# Side-chain swaps in a nanobody designed against a family 2 glycosyltransferase

The target is a glycosyltransferase family 2 protein from Roseobacteraceae.

Target sequence: MNWGLSATILAPAADILRFAAYHIELGAHRLYIYLDDDNPAAFNPLKDHPKVRVQTCDAAHWKKLGGRRPVKHQARQTMNATHAYHRRAEVDWLIHMDADEFTWMPTSSLCRT

Starting nanobody, numbered sequentially along the chain: QVQLVESGGGLVQAGGSLRLSCAASGRTSSISTFGWFRQAQGKEREFVATIFVLFSVEYYTNSVKGRFTISRDDATNTVYLQMNSLKPEDTAIYYCAAALSSDYGNYYEPEGYQYWGQGTQVTVSS

Predicted starting complex, target first:
């Protein structure tokens, strides 16, 4: 049985890379990372890792999900988590993580896929 | 537990080159990041370079970009700092550091690293 996580992240690239490395070492099968800004320094190394599915949350992204970028951070997290949930064919369990309350021990939500 | 041992320091004339080595031993499989820091006399320890093991990504402080290159040999768990075009202001004790993937911290701060070598002196004469 494998697991993955999804997170919407607005942070310096190095912090995102440490976050990703931590969860890969914990045994995550897939990381669904939604970059909440234009962050090529995070995007480029993450896109090449076989366990990472990274997207930049640009205008096209929000148009596809519901029309426009939500003003509230929690709304952006919820829309991205729902999007990641529909990709769940890659994992048996998907953990959704709140980037504002990020700890390396996330228990904020679990969702069976 | 991880042990780090630096070598390769010494005296060199300005414009010269040195290569520092940092041999890691012990439980090295959980290391996510290696860093080089330096401390000049009378100053605080400062960030020089870091390498993220899993993503093969390198960061450098601005004053060494284009002159210093951090690299790693996975087979030997050895990290290198190739220092070219050395300047007198590069004179310092150079420290190798390692961070576990289980520990969070900023790569440019000493507090982000849990394991440290004893340091190797680099002296650049004018």
């Amino acid at each position: 049985m494998n697991w993955g996580l999804s997170a919407t992240i607005l942070a310096p690239a190095a912090d995102i890379l440490r976050f990703a490395a931590y969860h890969i070492e914990l045994g995550a099968h897939r990381l669904y990372i939604y970059l909440d800004d234009d962050n090529p320094a995070a995007f480029n190394p993450l896109k090449d890792h076989p366990k990472v599915r990274v997207q930049t949350c640009d205008a096209a992204h929000w148009k596809k999900l519901g029309g426009r970028r939500p003003v509230k951070h929690q709304a952006r997290q919820t829309m991205n988590a729902t999007h990641a949930y529909h990709r769940r064919a890659e994992v048996d369990w998907l953990i959704h993580m709140d980037a504002d309350e990020f700890t390396w021990m996330p228990t904020s939500s679990l969702c069976r896929t | 537990q991880v042990q780090l041992v630096e070598s390769g320091g010494g005296l060199v004339q300005a414009g010269g080159s040195l290569r520092l080595s940092c041999a890691a031993s012990g439980r090295t499989s959980s290391i996510s990041t290696f860093g080089w820091f330096r401390q000049a006399q009378g100053k605080e320890r400062e960030f020089v370079a870091t390498i993220f093991v899993l993503f093969s990504v390198e960061y450098y402080t601005n004053s060494v970009k284009g002159r210093f290159t951090i690299s790693r040999d996975d087979a030997t768990n050895t990290v290198y700092l190739q220092m070219n075009s050395l300047k007198p202001e590069d004179t310092a004790i150079y420290y190798c550091a390692a961070a576990l993937s289980s520990d969070y911290g900023n790569y440019y701060e000493p507090e982000g690293y849990q394991y440290w070598g004893q340091g190797t002196q680099v002296t650049v004469s004018s």

All structures and outcomes described here come from computation, and none has been measured in the laboratory.

1. The first round makes the swap L54D in the binder's CDR2, where Leu54 rests against Ala21, Ile24 and His49 of the target. The swap is predicted to be harmful, and the starting design is retained. The variant cannot be placed on the target with confidence, so its contacts are unknown. Aspartate probably suits this largely nonpolar patch poorly, since burying a charge means giving up the water around it.

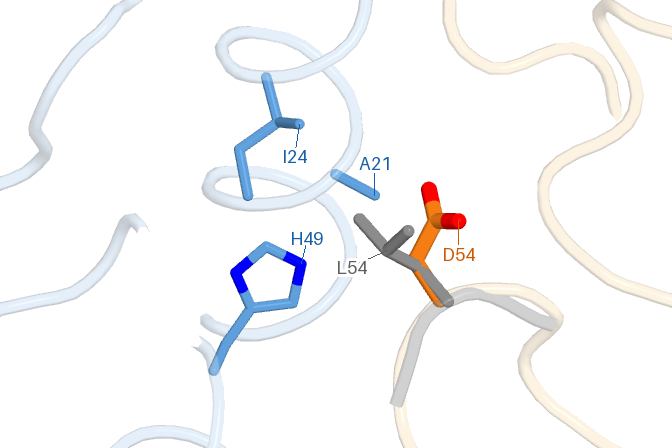
L54D, with the variant laid onto the earlier pose, beside target Ala21, Ile24 and His49 (old side chain gray, new one orange, target residues blue). These views use one predicted model apiece and draw its polar contacts as dashes; the discussion ignores those that don't recur across predictions.

2. F55Y adds a hydroxyl to the next CDR2 residue, Phe55, whose ring lies among the target's Leu17, Ala20, Ala21, Pro45, Leu46 and His49. The variant is expected to be a weaker binder and is set aside. No reliable pose emerges. A plausible reading is that this hydrophobic pocket has neither room nor a hydrogen-bond partner for the extra oxygen.

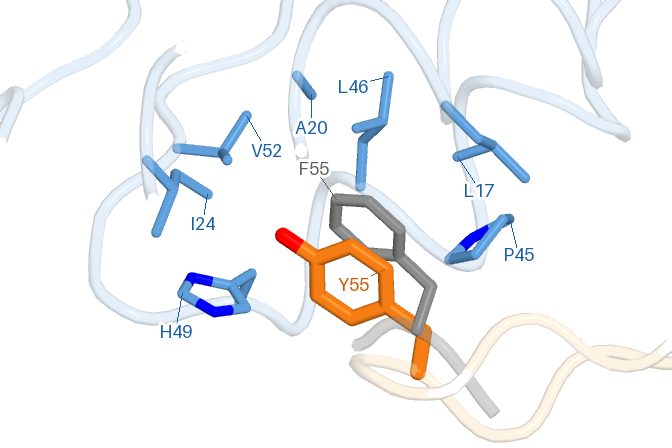
F55Y, with the variant laid onto the earlier pose, among target Leu17, Ala20, Ile24, Pro45, Leu46, His49 and Val52.

3. In CDR3, S101V replaces a serine that both hydrogen-bonds to and leans on target Glu25. The swap is predicted to be harmless but brings no gain, so it is not kept. Val101 finds no lasting contact, and the binder shifts. Its Phe52 leaves target Ala14, Leu17 and Arg18, while Phe55 reaches target Ile24 and Tyr104 settles on target Ala14 and Leu17. These gains may offset the losses.

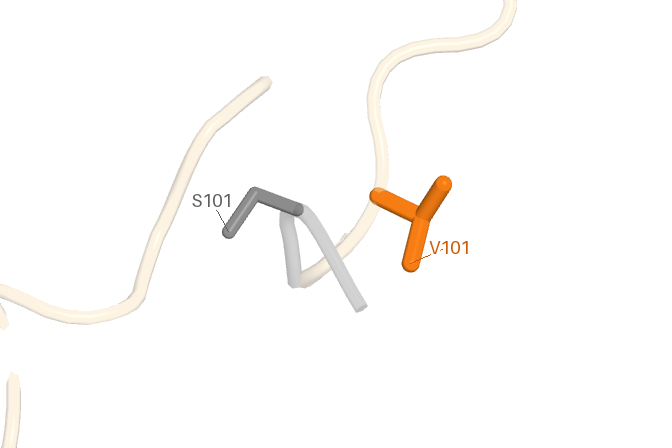
S101V, with the old binder laid onto the new pose and no target residue near enough to be drawn.

4. This round combines L54F + S102T. Leu54 sits on the target's Ala21, Ile24 and His49, and Ser102 of CDR3 lies against target Tyr22. Together the swaps are predicted to be damaging, and both are dropped. The model gives no trustworthy arrangement of the complex. Either the larger ring at 54 or the added methyl at 102 could crowd the interface, but their effects cannot be separated.

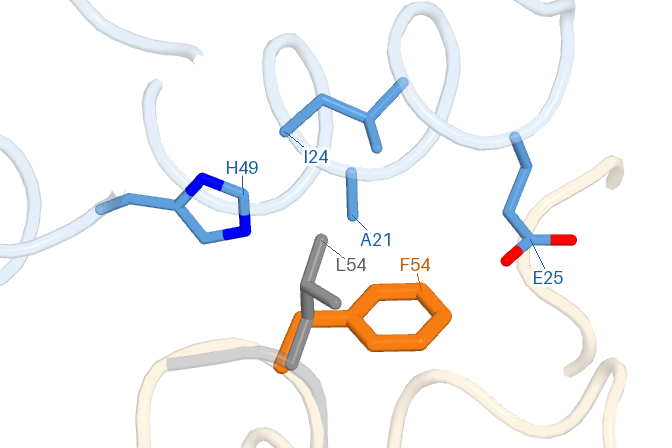
L54F beside target Ala21, Ile24, Glu25 and His49.

5. A99W puts tryptophan at the base of CDR3, in place of an alanine with no consistent target contact. A weaker binder is expected, and the starting design remains the best design so far. The variant's position on the target is uncertain. Contacts offer no explanation, although so bulky a ring could disturb the way the loop folds against the rest of the nanobody.

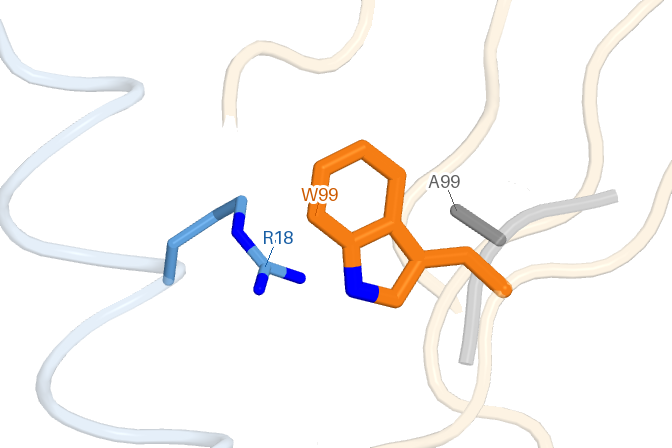
A99W near target Arg18.

6. D103P alters the CDR3 residue Asp103, which only grazes target Arg18. The swap is predicted to be helpful, and the variant becomes the best design so far. Pro103 now rests on Tyr22 and Phe102 of the target. Proline's nonpolar ring pairs well with aromatic faces, and its restricted backbone may also hold the loop in a suitable shape.

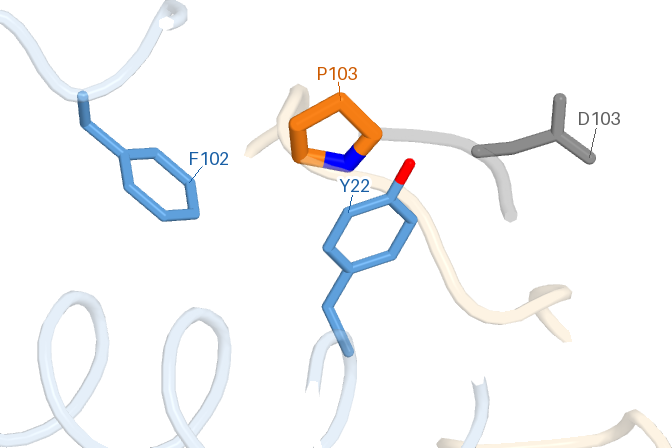
D103P, with the old binder laid onto the new pose, beside target Tyr22 and Phe102.

7. With Pro103 in place, S102D changes the adjacent serine, which now only brushes the target's Arg18 and Tyr22. The prediction is that this is harmful, so Ser102 stays. Asp102 makes the same faint contacts, which leaves the loss unexplained. Placing an acid near the arginine does not, in this model, yield a salt bridge.

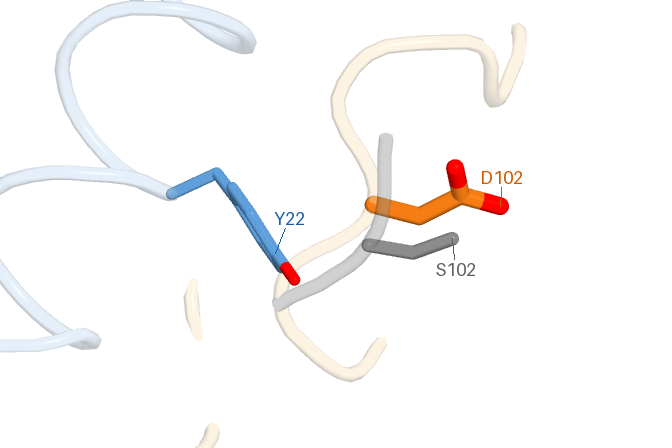
S102D beside target Tyr22.

8. P103R exchanges the proline lying on target Tyr22 and Phe102 for arginine. This variant is expected to be a much weaker binder and is discarded. It has no dependable pose. A long, flexible, positive side chain would give up both the compact fit and the backbone restraint of proline, and it might be repelled by the target's Arg18.

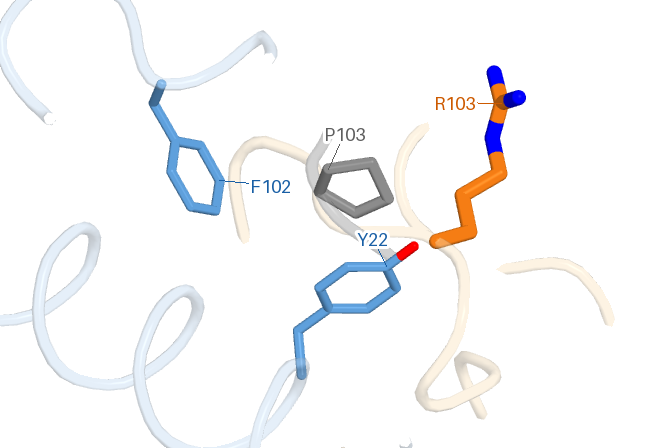
P103R, with the variant laid onto the earlier pose, beside target Tyr22 and Phe102.

9. The next round pairs F55K + S101T. Phe55 occupies the pocket formed by target Leu17, Ala20, Ala21, Pro45, Leu46 and His49, while Ser101 leans on target Glu25. The pair is predicted to be severely damaging, and neither swap is carried forward. The complex is too uncertain to read contacts from. Lysine's charge in a hydrophobic pocket is the likelier cause, given that valine was tolerated at 101, but neither swap is tested alone.

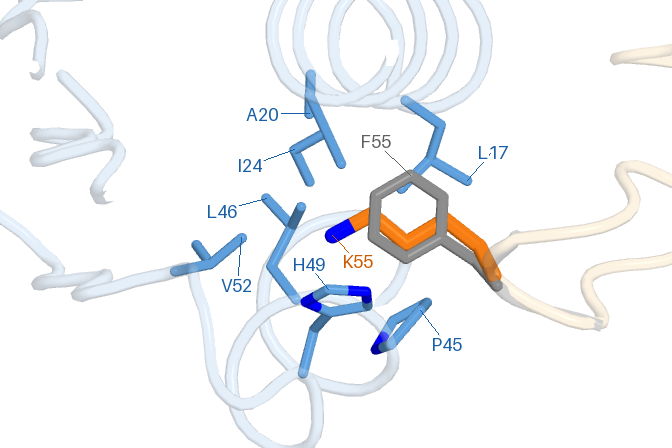
F55K, with the variant laid onto the earlier pose, among target Leu17, Ala20, Ile24, Pro45, Leu46, His49 and Val52.

10. V57A shortens a CDR2 side chain that touches the target's Leu17 and Pro45. The swap is predicted to be advantageous and joins D103P in the best design so far. Ala57 keeps only the Pro45 contact. The binder's Tyr59 now lies against target Ala13 and Leu17, and its hydrogen bond moves from the backbone of target Ala14 to that of Ala41. Binder Tyr107 also leaves Ala14. The smaller side chain may let this edge of the nanobody settle more comfortably.

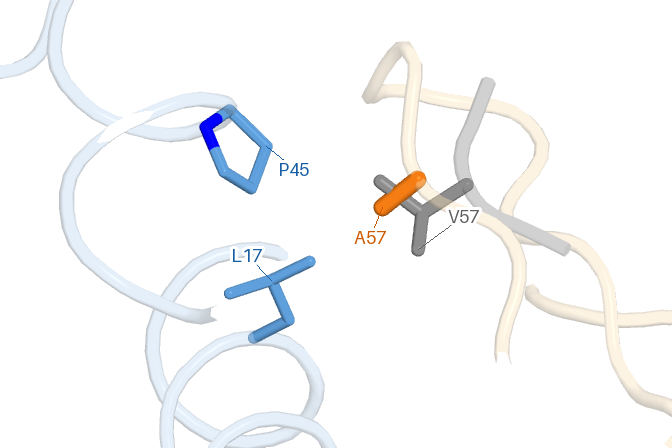
V57A beside target Leu17 and Pro45.

11. F55Y + P103M changes both CDR2 and CDR3. Phe55 sits in its pocket, here also touching target Ile24, and Pro103 rests on target Tyr22 while its backbone hydrogen-bonds to target Arg18. The result is expected to be a far weaker binder, so both swaps are abandoned. No convincing pose is found. Tyrosine at 55 was already unfavorable alone, and flexible methionine may add to the damage, though its share is unknown.

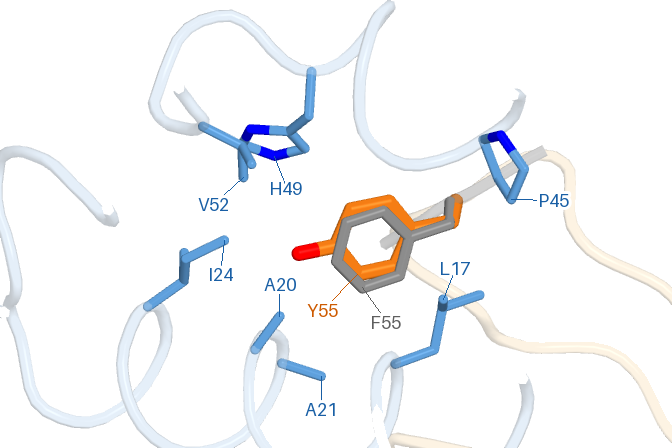
F55Y, with the variant laid onto the earlier pose, among target Leu17, Ala20, Ala21, Ile24, Pro45, His49 and Val52.

12. S32L + S101V replaces two serines with branched, nonpolar residues. Ser32 of CDR1 just reaches target Ala21, and Ser101 by now only skims the target's Ala21, Tyr22 and Glu25. The combination is predicted to be helpful, and both swaps enter the best design so far. Leu32 lies along target Arg18, and Val101 fits against Tyr22 and Glu25. Elsewhere in the binder, Ser30 regains its hydrogen bond to Glu25 and Tyr107 returns to Ala14, while Tyr59 lets go of Ala13, Leu17 and Ala41. The larger side chains probably fill gaps, since even arginine and glutamate offer nonpolar stems to pack against. S101V alone was neutral, but in an earlier design, so neither swap can take sole credit.

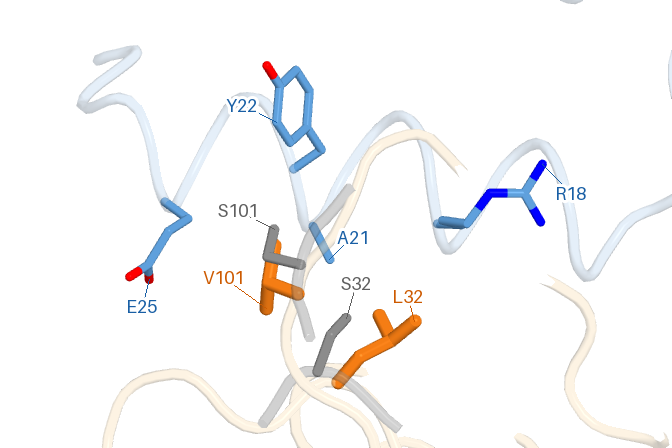
S32L + S101V beside target Arg18, Ala21, Tyr22 and Glu25.

13. In S30H + S56D, the first swap affects the CDR1 serine bonded to target Glu25, and the second a CDR2 serine at the fringe of target Pro45. The pair is predicted to be tolerated, without benefit, and is not adopted. His30 preserves the hydrogen bond and adds some packing on Glu25, while Asp56 stays as peripheral as the serine was. Both positions probably lie at the rim, where water can accommodate polar groups.

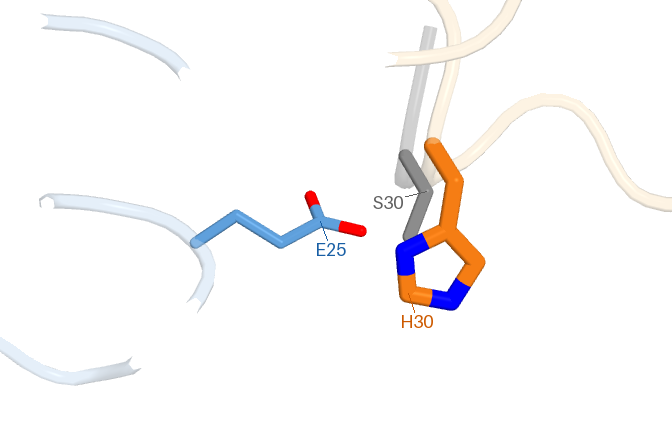
S30H beside target Glu25.

14. L54D is tried again, now in a design where Leu54 covers the target's Ala21 and Ile24. It is predicted to be very harmful, and leucine is retained. Asp54 loses both contacts and makes only a glancing one with target His49. Binder Tyr59 regains its contacts with target Ala13, Leu17 and Ala41, without rescuing the design. As in round 1, the likely fault is a short, charged side chain where the target offers a nonpolar surface.

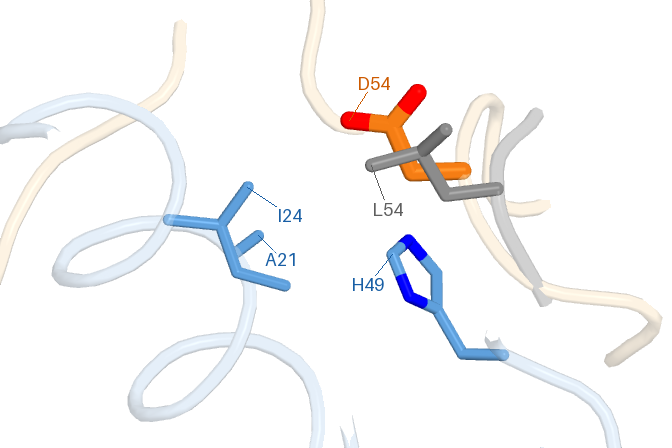
L54D beside target Ala21, Ile24 and His49.

15. S30G removes the side chain from binder Ser30, which hydrogen-bonds to target Glu25. The change is predicted to be harmless, though no improvement, and the serine stays. Gly30 loses the bond and hardly meets Glu25. With serine, histidine and glycine faring alike, this bond seems to contribute little, as is common for hydrogen bonds that compete with water.

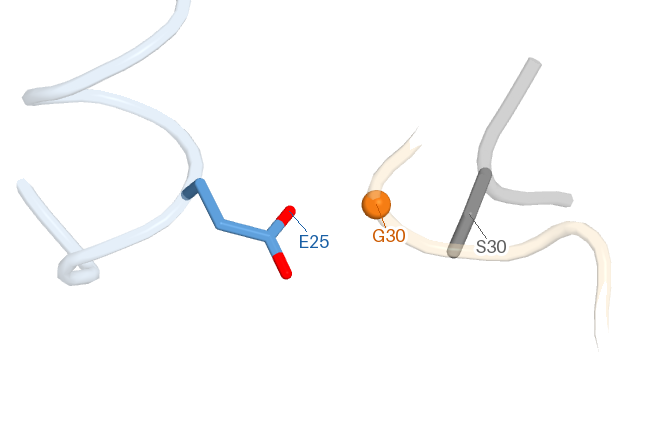
S30G beside target Glu25.

16. E58P introduces proline into CDR2 at a glutamate that has no stable contact with the target. The variant is expected to bind more weakly and is not kept. Pro58 makes no stable contact either, but binder Tyr59 and Tyr107 both leave target Ala14, with Tyr59 moving to Ala13, Leu17 and the backbone of Ala41. Much the same rearrangement accompanied a gain in round 10, so it does not explain the loss. Proline, which lacks a backbone NH, may instead distort the strand leading out of the loop.

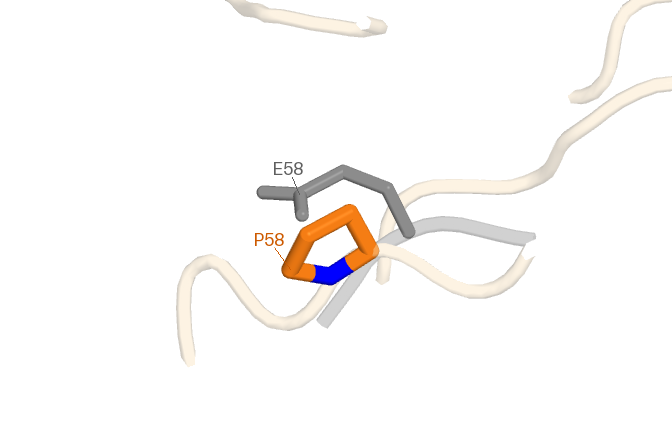
E58P, with no target residue near enough to be drawn.

The best design overall is that of round 12, carrying S32L + V57A + S101V + D103P. It is expected to be a much stronger binder than the starting nanobody, although its modelled interface is only moderately certain.

Final sequence: QVQLVESGGGLVQAGGSLRLSCAASGRTSSILTFGWFRQAQGKEREFVATIFVLFSAEYYTNSVKGRFTISRDDATNTVYLQMNSLKPEDTAIYYCAAALVSPYGNYYEPEGYQYWGQGTQVTVSS

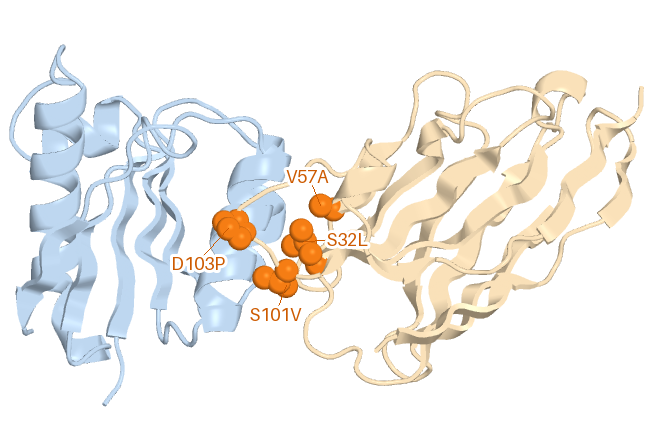
The whole final complex, with the target pale blue, the binder pale orange and the side chains that differ from the start as orange spheres.

The predictions favor a binder that covers the target's helical surface from Ala14 to Glu25 with well-fitted nonpolar side chains. In CDR2, that means phenylalanine at 55 for the pocket of Leu17, Ala20, Ala21, Pro45, Leu46 and His49, leucine at 54 over Ala21 and Ile24, and a small alanine at 57 against Pro45. The aromatic binder residues Phe52, Tyr59 and Tyr107 gather on target Ala14, though none was varied. In CDR3, proline is favored at 103, where it rests on target Tyr22 and, like Gly105, offers a backbone hydrogen bond to target Arg18. Leucine at 32 and valine at 101 are favored as a pair, packing on the target's Arg18, Tyr22 and Glu25, while position 30 appears permissive.

The predictions argue against aspartate at 54 or 102, tyrosine and probably lysine at 55, arginine in place of Pro103, tryptophan at 99 and proline at 58. Across these rounds, they reward close nonpolar fit more than added charge or side-chain hydrogen bonds.